# Antibody Fv variants against a Jeotgalicoccus YtkA-like domain-containing protein

The target is a YtkA-like domain-containing protein from Jeotgalicoccus.

Target sequence: MKRFLTLFMTTIIAVTLAACGNSDADNQDHSMHENTDEVHPLEVELTVPSEITAGEAVEFKAHVFMDGEPLEADSMMFEVKKGDESIAMVDGEYQDNGDYTIDYTFEEAGTYEVIAHTDAMHQHTMPIEEVTVK

Starting Fv, with each chain numbered sequentially: VH: EVQLQQSGPELVKPGASVKISCKASGYDFDKKNQNWVKQSHGKNLEWIGLIQPKKGHKRYNQKFKGKATLTVDKSSRTAYMELLSLTSEDSAVYYCARNYDRPTSAYVWGAGTTVTVSS VL: DIQMTQTTSSLSASLGDRVTISCRASQDVYNRVHWYQQKPDGTVNLLIFYTDFPTSGVPSRFSGSGSGTDYSLTISNLEQEDIATYFCQQRFGRQRTFGGGTKLEIK

Predicted starting complex, target first:
Amino acid sequence: MKRFLTLFMTTIIAVTLAACGNSDADNQDHSMHENTDEVHPLEVELTVPSEITAGEAVEFKAHVFMDGEPLEADSMMFEVKKGDESIAMVDGEYQDNGDYTIDYTFEEAGTYEVIAHTDAMHQHTMPIEEVTVK
Amino acid sequence: EVQLQQSGPELVKPGASVKISCKASGYDFDKKNQNWVKQSHGKNLEWIGLIQPKKGHKRYNQKFKGKATLTVDKSSRTAYMELLSLTSEDSAVYYCARNYDRPTSAYVWGAGTTVTVSS
Amino acid sequence: DIQMTQTTSSLSASLGDRVTISCRASQDVYNRVHWYQQKPDGTVNLLIFYTDFPTSGVPSRFSGSGSGTDYSLTISNLEQEDIATYFCQQRFGRQRTFGGGTKLEIK
């Protein structure tokens, strides 16, 4: 199960500018109604091959979409980790239809994580996939 | 060996257009976006935009919309930038560049093309 | 647009010195900062990508650091070949913006 929510969904507490005009003149009793339906989550589907041989070039693909519609992100970076160590960071190349790709060659056998760091529309999302390289 | 070979210097009159080229070799041209950068007065660097060679997708710095037009010719593996309605403020060195991909590739900038707009 | 500010426009230092070049972003750029070296002949090299990852072949005396809005490039044990102008660039926003550059000279 992938959770994009970190404990750090920090409060974008806009500094309460007590001096700001909270004079939107919304006279209705709102009962703390906050309409958040206008913000759609940034979604990214990361696809990596399930079995990889060391020395073989393989494709990483990230499909970026929001509310079912593909979009071009503001930035896309693929990270490859082995354990806690980041061994590669590579800019994703936008193709079309929300798709970002790179070709990558693993030099050594092992277990790795591939992370697609995606930023768009003031959101960031980083799906992770584990890969095994023989 | 990855290389970006840019066209030679251009001396042009105000109001004219100029088209400069960036020929790529040593990698799969379709797989890397081509970026363009302006350097004014030997100092200030400004990103102009990029073009994706395979499908022709373009992204421009808002400042350069209407000033620069990016195109590619895939058969010759050449990116082009056309600058329109030239003024003295367009006098600069223009670089093409491709994105870096670790661990095996260097980030590559062309040597630059000097454009001089003189009255 | 995200502005990148290098407040020091030039530095003068001696061979063997350690220098630090600063770059400040107008907002958080989530470590998406690159450092470029432009030699006096105009050659541009990417030295450091994503804050602290050196590119292949970059001498170990170059290192990057930072987070949030504050980033820096450190050059230890300066050598003559390090005479150059150094630029930061953010790659977080849709508009990729550069700092104004810091020219390094060796006394």
């Amino acid at each position: 199960m992938k959770r994009f929510l970190t404990l750090f969904m920090t409060t974008i507490i806009a500094v309460t500018l007590a001096a700001c005009g909270n004079s939107d003149a919304d006279n209705q009793d709102h009962s703390m109604h906050e309409n958040t339906d206008e913000v759609h989550p940034l979604e990214v589907e990361l696809t990596v091959p399930s079995e990889i041989t060391a020395g073989e070039a393989v494709e990483f693909k990230a499909h970026v979409f929001m509310d079912g519609e593909p979009l071009e992100a503001d930035s896309m970076m693929f990270e490859v980790k082995k354990g806690d160590e980041s061994i590669a960071m590579v800019d994703g190349e936008y193709q079309d239809n929300g798709d970002y790709t790179i070709d990558y060659t693993f030099e050594e056998a092992g277990t790795y994580e591939v992370i697609a760091h995606t930023d768009a529309m003031h959101q960031h999302t980083m799906p992770i996939e584990e890969v095994t390289v023989k | 060996e990855v290389q970006l070979q840019q066209s030679g210097p251009e001396l042009v009159k105000p109001g004219a257009s100029v088209k400069i080229s960036c020929k790529a070799s040593g990698y799969d041209f379709d797989k890397k976006n081509q970026n363009w950068v302006k350097q004014s007065h030997g100092k200030n660097l400004e990103w102009i935009g990029l073009i994706q060679p395979k499908k022709g997708h373009k992204r421009y710095n808002q400042k350069f919309k209407g000033k620069a037009t990016l195109t590619v010719d895939k058969s010759s593996r050449t990116a082009y930038m056309e600058l329109l309605s030239l003024t003295s403020e367009d006098s600069a060195v223009y670089y093409c560049a491709r994105n870096y991909d670790r661990p095996t590739s260097a980030y590559v900038w062309g040597a630059g093309t000097t454009v001089t707009v003189s009255s | 647009d995200i502005q990148m500010t290098q407040t020091t426009s030039s530095l003068s230092a001696s061979l063997g010195d350690r220098v630090t070049i600063s770059c400040r972003a107008s907002q958080d750029v989530y470590n998406r900062v690159h450092w470029y070296q432009q030699k006096p002949d105009g050659t541009v090299n990417l030295l450091i990508f994503y804050t602290d990852f050196p590119t292949s072949g970059v001498p170990s005396r170059f290192s990057g650091s930072g987070s949030g809005t504050d980033y820096s490039l450190t050059i230890s044990n300066l050598e003559q070949e390090d005479i150059a102008t150094y630029f930061c660039q953010q790659r977080f926003g849709r508009q990729r913006t550069f700092g104004g550059g810091t020219k390094l000279e060796i006394k």

All structures and binding outcomes here are computed predictions, not measurements.

## Variant 1

Q: How does the variant with heavy-chain N99K and light-chain F49W bind compared with the starting design?

A: It is predicted to bind far more weakly, so the start remains the working design. Heavy-chain N99, in CDR-H3, hydrogen-bonds to and rests against target E93, while light-chain framework residue F49 lies on target M89. The variant has no reliable pose. Either larger side chain might crowd the interface, but their effects cannot be separated.

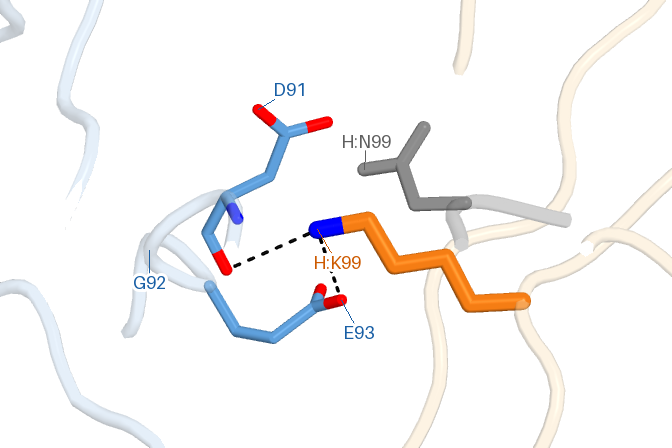
Heavy-chain N99K near target D91, G92 and E93, with the old side chain in gray, the new in orange and target residues in blue. Only one of the repeated predictions is pictured each time, with dashes for its possible hydrogen bonds; the discussion ignores those that don't recur across predictions.

## Variant 2

Q: Do heavy-chain Q52N and light-chain G93S tend to improve or spoil binding?

A: They are predicted to do neither, and are not kept. In CDR-H2, heavy-chain N52 retains the hydrogen bond to target Q95, packs against it and also bonds to the target Y94 backbone. In CDR-L3, light-chain S93 only grazes target D74, as glycine does. Lost packing of light-chain Y50 on target D91 and light-chain F53 on target S86 may offset the gains.

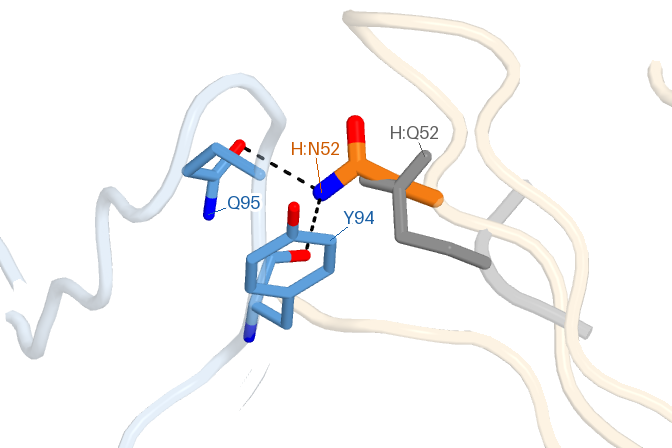
Heavy-chain Q52N with target Y94 and Q95.

## Variant 3

Q: What is the binding outcome of light-chain G93R?

A: Predicted binding is severely impaired, and the substitution is dropped. The glycine sits at the fringe of target D74, so arginine might seem a natural partner, yet the variant finds no dependable pose. Since serine is tolerated in variant 2, arginine's bulk or charge is a likelier problem than the loss of glycine.

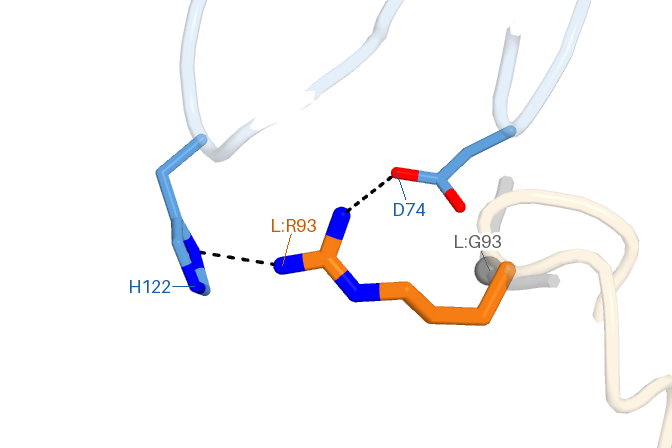
Light-chain G93R with target D74 and H122.

## Variant 4

Q: How does the light-chain Y50K variant compare with the working design?

A: It is predicted to bind more weakly and is set aside. This CDR-L2 tyrosine lies against target M77, M89 and D91 and hydrogen-bonds to the aspartate. Lysine keeps only the M89 contact and forms no salt bridge. A charged side chain may be a poor fit beside these methionines.

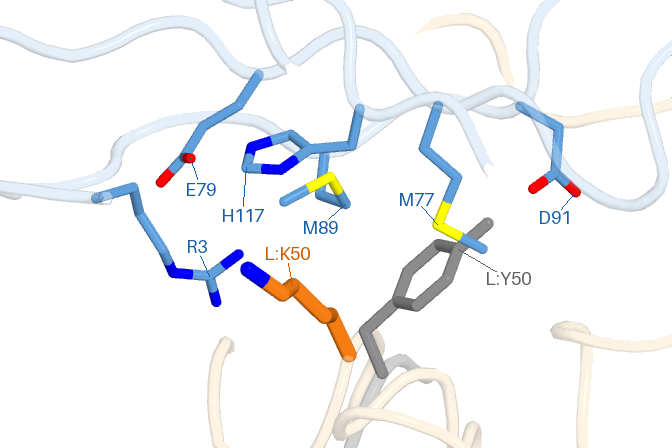
Light-chain Y50K with target residues including M77, M89 and D91.

## Variant 5

Q: Does heavy-chain R102F tend to help or hinder binding?

A: It is predicted to help greatly, and this variant becomes the working design. The CDR-H3 arginine only brushes target I87, V90 and Y104. Phenylalanine settles against target I87, A88 and M89, and its backbone hydrogen-bonds to that of M89. A nonpolar ring probably suits this hydrophobic strand better than a charge does.

The pose also shifts. Heavy-chain K32 and N33 lose contacts with target E93, heavy-chain Q52 trades its bond to target Q95 for the target Y94 backbone, and heavy-chain K55 engages Q95.

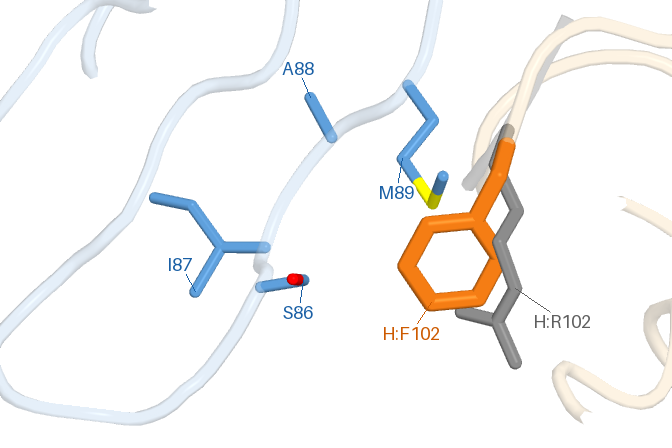
Heavy-chain R102F with target S86, I87, A88 and M89, the old binder overlaid on the new pose.

## Variant 6

Q: What outcome does heavy-chain Y100T give?

A: Binding is predicted to be impaired, so the working design stands. This CDR-H3 tyrosine has no consistent target contact, and threonine merely skims target V90. The pose moves, restoring the earlier contacts of heavy-chain K32, N33 and Q52 while undoing the new ones of Q52 and K55. The local contacts do not explain the decline.

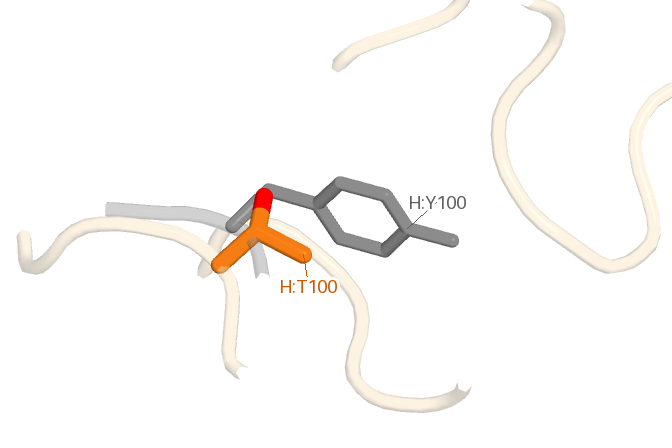
Heavy-chain Y100T, the old binder overlaid on the new pose, with no target residue near enough to draw.

## Variant 7

Q: How does the light-chain F49L variant bind relative to the working design?

A: It is predicted to bind less tightly and is discarded. Phenylalanine packs against target M89, whereas leucine hardly reaches it, and the pose shifts with rearranged heavy-chain contacts. Aromatic rings pair well with methionine, so hydrophobicity without the ring's reach may be insufficient here.

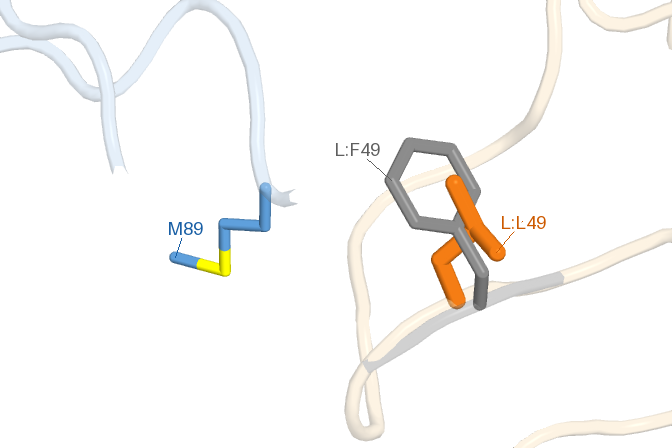
Light-chain F49L with target M89, the old binder overlaid on the new pose.

## Variant 8

Q: Do heavy-chain N33S and Y100T together tend to improve or spoil binding?

A: They are predicted to improve it, and both join R102F in the working design. Neither old residue holds a steady target contact. Now heavy-chain S33, in CDR-H1, hydrogen-bonds to target E93 through side chain and backbone, and heavy-chain T100 does likewise with target D91. Heavy-chain Q52 and N99 also bond to E93, while the contacts of Q52 and K55 with target Y94 and Q95 disappear.

Small hydroxyl side chains may let these loops approach the acidic strand closely. Y100T alone is unfavorable in variant 6, so N33S makes the difference in this pairing, though it is not tested by itself.

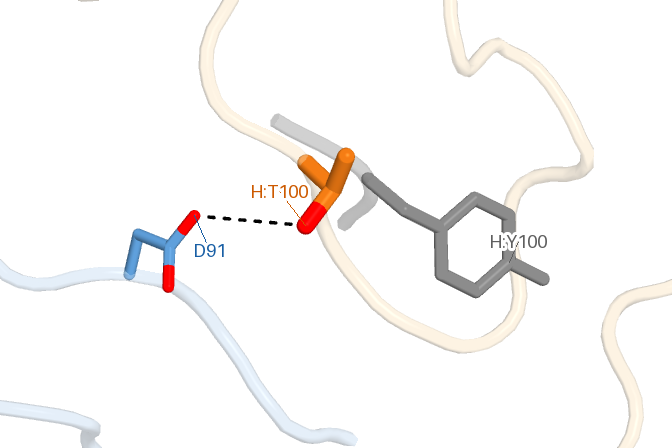
Heavy-chain Y100T with target D91.

## Variant 9

Q: What is the binding outcome of light-chain R32E?

A: Predicted binding is heavily impaired, and arginine stays. In CDR-L1, it forms a salt bridge with target D119. With glutamate there, no trustworthy pose emerges, plausibly because attraction to the aspartate turns into repulsion.

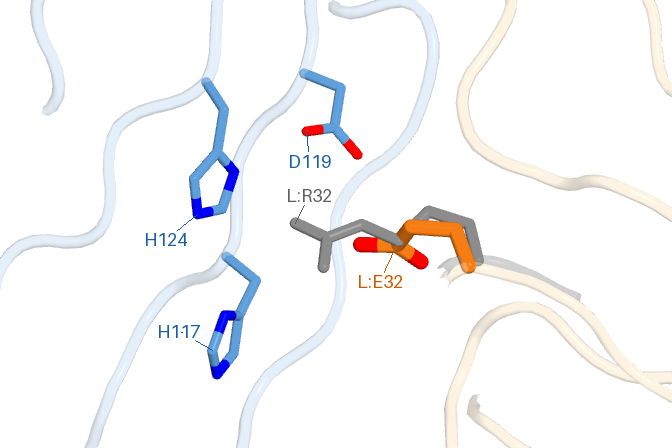
Light-chain R32E with target H117, D119 and H124, the variant overlaid on the earlier design's pose.

## Variant 10

Q: How does the heavy-chain N99D variant compare with the working design?

A: It is predicted to bind much more weakly and is not adopted. Asparagine packs against target D91 and hydrogen-bonds to target E93. Aspartate has nearly the same shape but puts a negative charge next to D91. Neighboring heavy-chain T100 loses its backbone bonds to D91, and light-chain F49 leaves target M89. Repulsion probably disturbs this network, outweighing new contacts from heavy-chain Q52 and light-chain Y50.

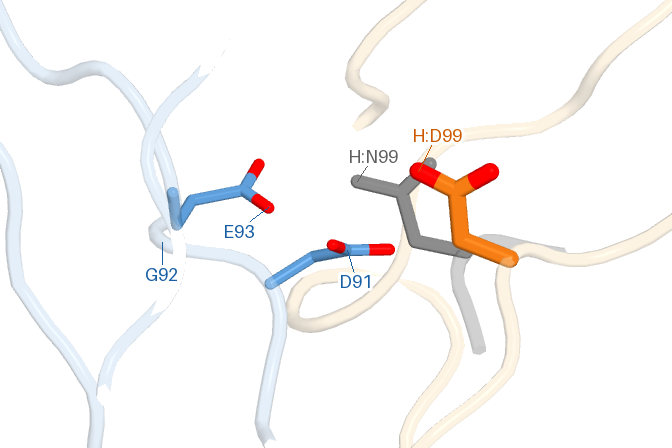
Heavy-chain N99D with target D91, G92 and E93.

## Variant 11

Q: Do heavy-chain K31R and H57W tend to strengthen or weaken binding?

A: They are predicted to weaken it, and neither is kept. In CDR-H1, heavy-chain R31 preserves the salt bridge to target D103 and adds packing. In CDR-H2, heavy-chain W57 still lies against target E72 and Y94 but lacks histidine's hydrogen bond to E72. Heavy-chain Q52 and F102 also lose packing on target E93 and M89, respectively. These losses may explain the result, but neither substitution is isolated.

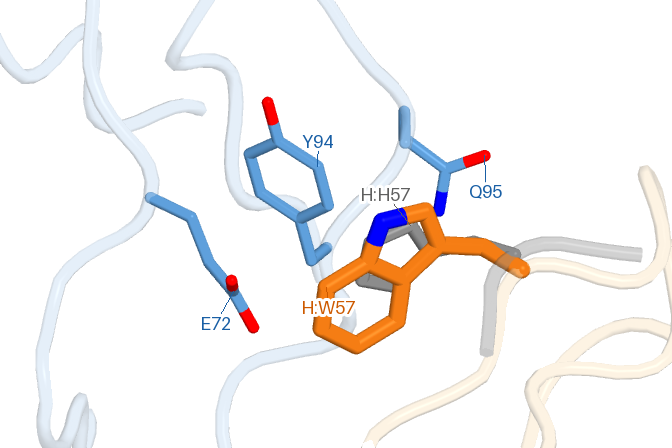
Heavy-chain H57W with target E72, Y94 and Q95.

## Variant 12

Q: What outcome does heavy-chain K55P give?

A: Binding is predicted to be sharply impaired, so the working design is unchanged. This CDR-H2 lysine forms a salt bridge with target D96, whereas proline simply rests against target Q95. The lost charge pair is a likely cause, and proline's rigid backbone may also strain the loop.

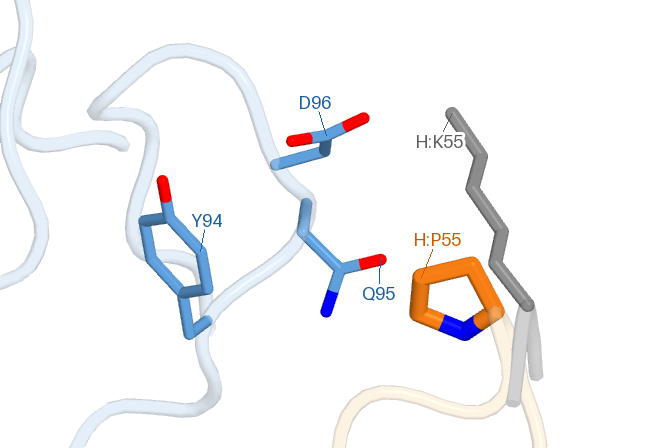
Heavy-chain K55P with target Y94, Q95 and D96.

## Variant 13

Q: How does the variant with heavy-chain H57Y and light-chain F92K bind?

A: It is predicted to bind about as well as the working design, which stays. Heavy-chain Y57 reproduces histidine's hydrogen bond to target E72 and its packing on E72 and Y94, suggesting that a polar ring fits. In CDR-L3, light-chain K92 keeps phenylalanine's contact with target D119, without a salt bridge, and loses target H122. Its backbone and light-chain R32 gain hydrogen bonds to target S75, perhaps compensating.

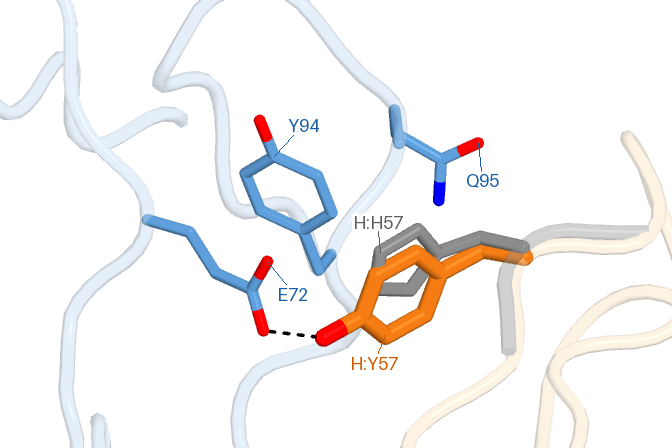
Heavy-chain H57Y with target E72, Y94 and Q95.

## Variant 14

Q: Do heavy-chain K32R and light-chain Q27Y tend to improve or spoil binding?

A: They seem to do neither in the prediction, and are left behind. In CDR-H1, heavy-chain R32 grazes target V90 and E93, as lysine does, along with target D103. In CDR-L1, light-chain Y27 loses glutamine's faint touch on target H122. Both positions appear peripheral in this pose.

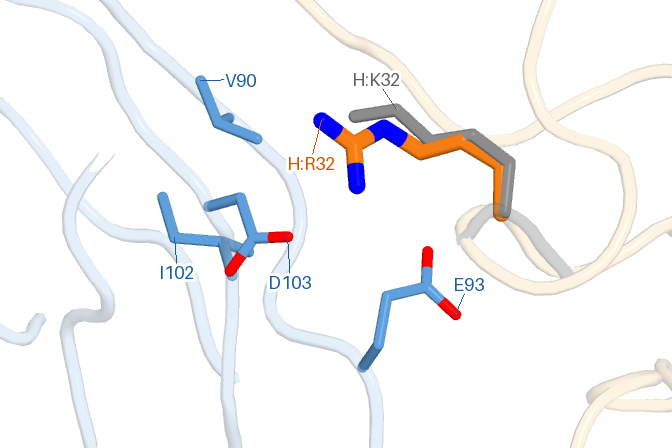
Heavy-chain K32R with target V90, E93, I102 and D103.

## Variant 15

Q: What is the binding outcome of light-chain Y50S?

A: Predicted binding is essentially unchanged, and tyrosine is retained. By now the ring packs only against target M77, and serine just brushes target M89. Backbone bonds from heavy-chain T100 to target D91 and from light-chain R91 to target S75 also disappear, with no evident cost. The ring seems dispensable here, so variant 4 may reflect lysine itself or tyrosine's larger role in the starting pose.

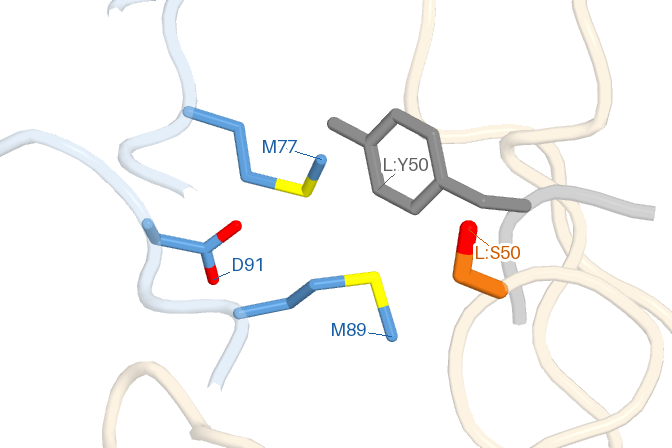
Light-chain Y50S with target M77, M89 and D91.

## Variant 16

Q: How does the variant with heavy-chain Q52R and light-chain Q27N compare with the working design?

A: It is predicted to bind more weakly and is not carried forward. Heavy-chain Q52 hydrogen-bonds to and packs against target E93. Arginine makes a salt bridge there, and also packs against target Y94 and bonds to its backbone. Light-chain N27 loses a marginal contact with target H122. The contacts do not account for the decline, and neither substitution can be singled out.

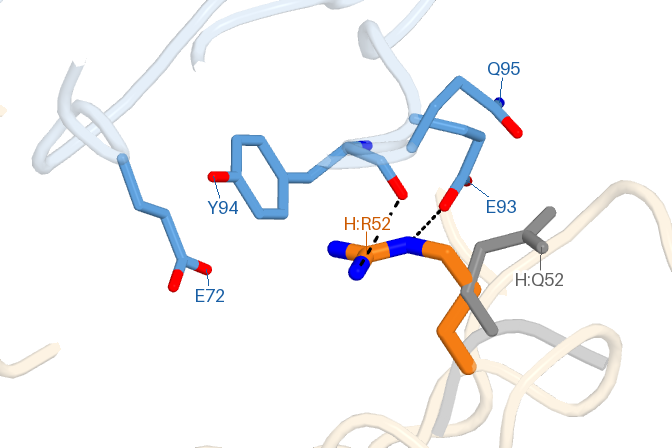
Heavy-chain Q52R with target E72, E93, Y94 and Q95.

## What the predictions favor

The best design is variant 8, carrying heavy-chain N33S, Y100T and R102F. It is predicted to bind far better than the start, with a confidently modelled interface.

Final sequence: VH: EVQLQQSGPELVKPGASVKISCKASGYDFDKKSQNWVKQSHGKNLEWIGLIQPKKGHKRYNQKFKGKATLTVDKSSRTAYMELLSLTSEDSAVYYCARNTDFPTSAYVWGAGTTVTVSS VL: DIQMTQTTSSLSASLGDRVTISCRASQDVYNRVHWYQQKPDGTVNLLIFYTDFPTSGVPSRFSGSGSGTDYSLTISNLEQEDIATYFCQQRFGRQRTFGGGTKLEIK

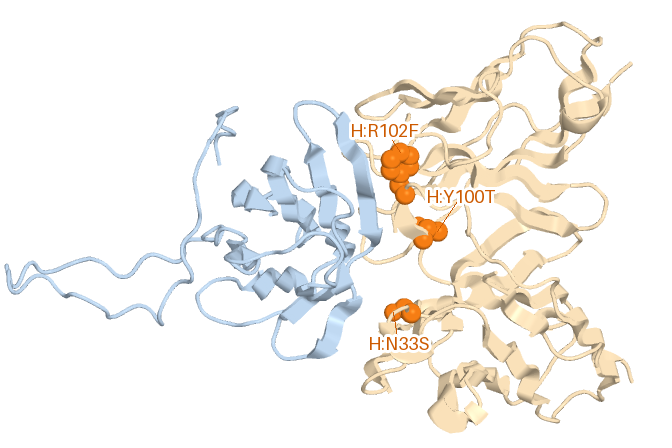
The final complex, with the target in pale blue, the binder in pale orange and side chains that differ from the start as orange spheres.

On the hydrophobic strand around target A88 and M89, the predictions favor aromatic rings. Phenylalanine at heavy-chain 102 brings the largest predicted gain, and light-chain F49 fares better than leucine. Light-chain F53 also covers M89 but is never varied.

At target D91 and E93, they favor compact, neutral hydrogen-bonding residues: heavy-chain S33 and T100 as a pair, supported by N99 and Q52. Near target E72 and Y94, heavy-chain 57 appears suited to a polar ring such as histidine or tyrosine.

The surrounding acidic residues call for positive partners, notably light-chain R32 for target D119 and heavy-chain K55 for target D96. The model also pairs heavy-chain K31 with target D103, heavy-chain R59 with target E72, light-chain R91 with target D91, and light-chain R94 with target E72 and D74.

The predictions argue against negative charge at heavy-chain 99 or light-chain 32, proline at heavy-chain 55, arginine at light-chain 93 and lysine at light-chain 50. Although this surface is acidic, no variant that adds a positive charge improves predicted binding.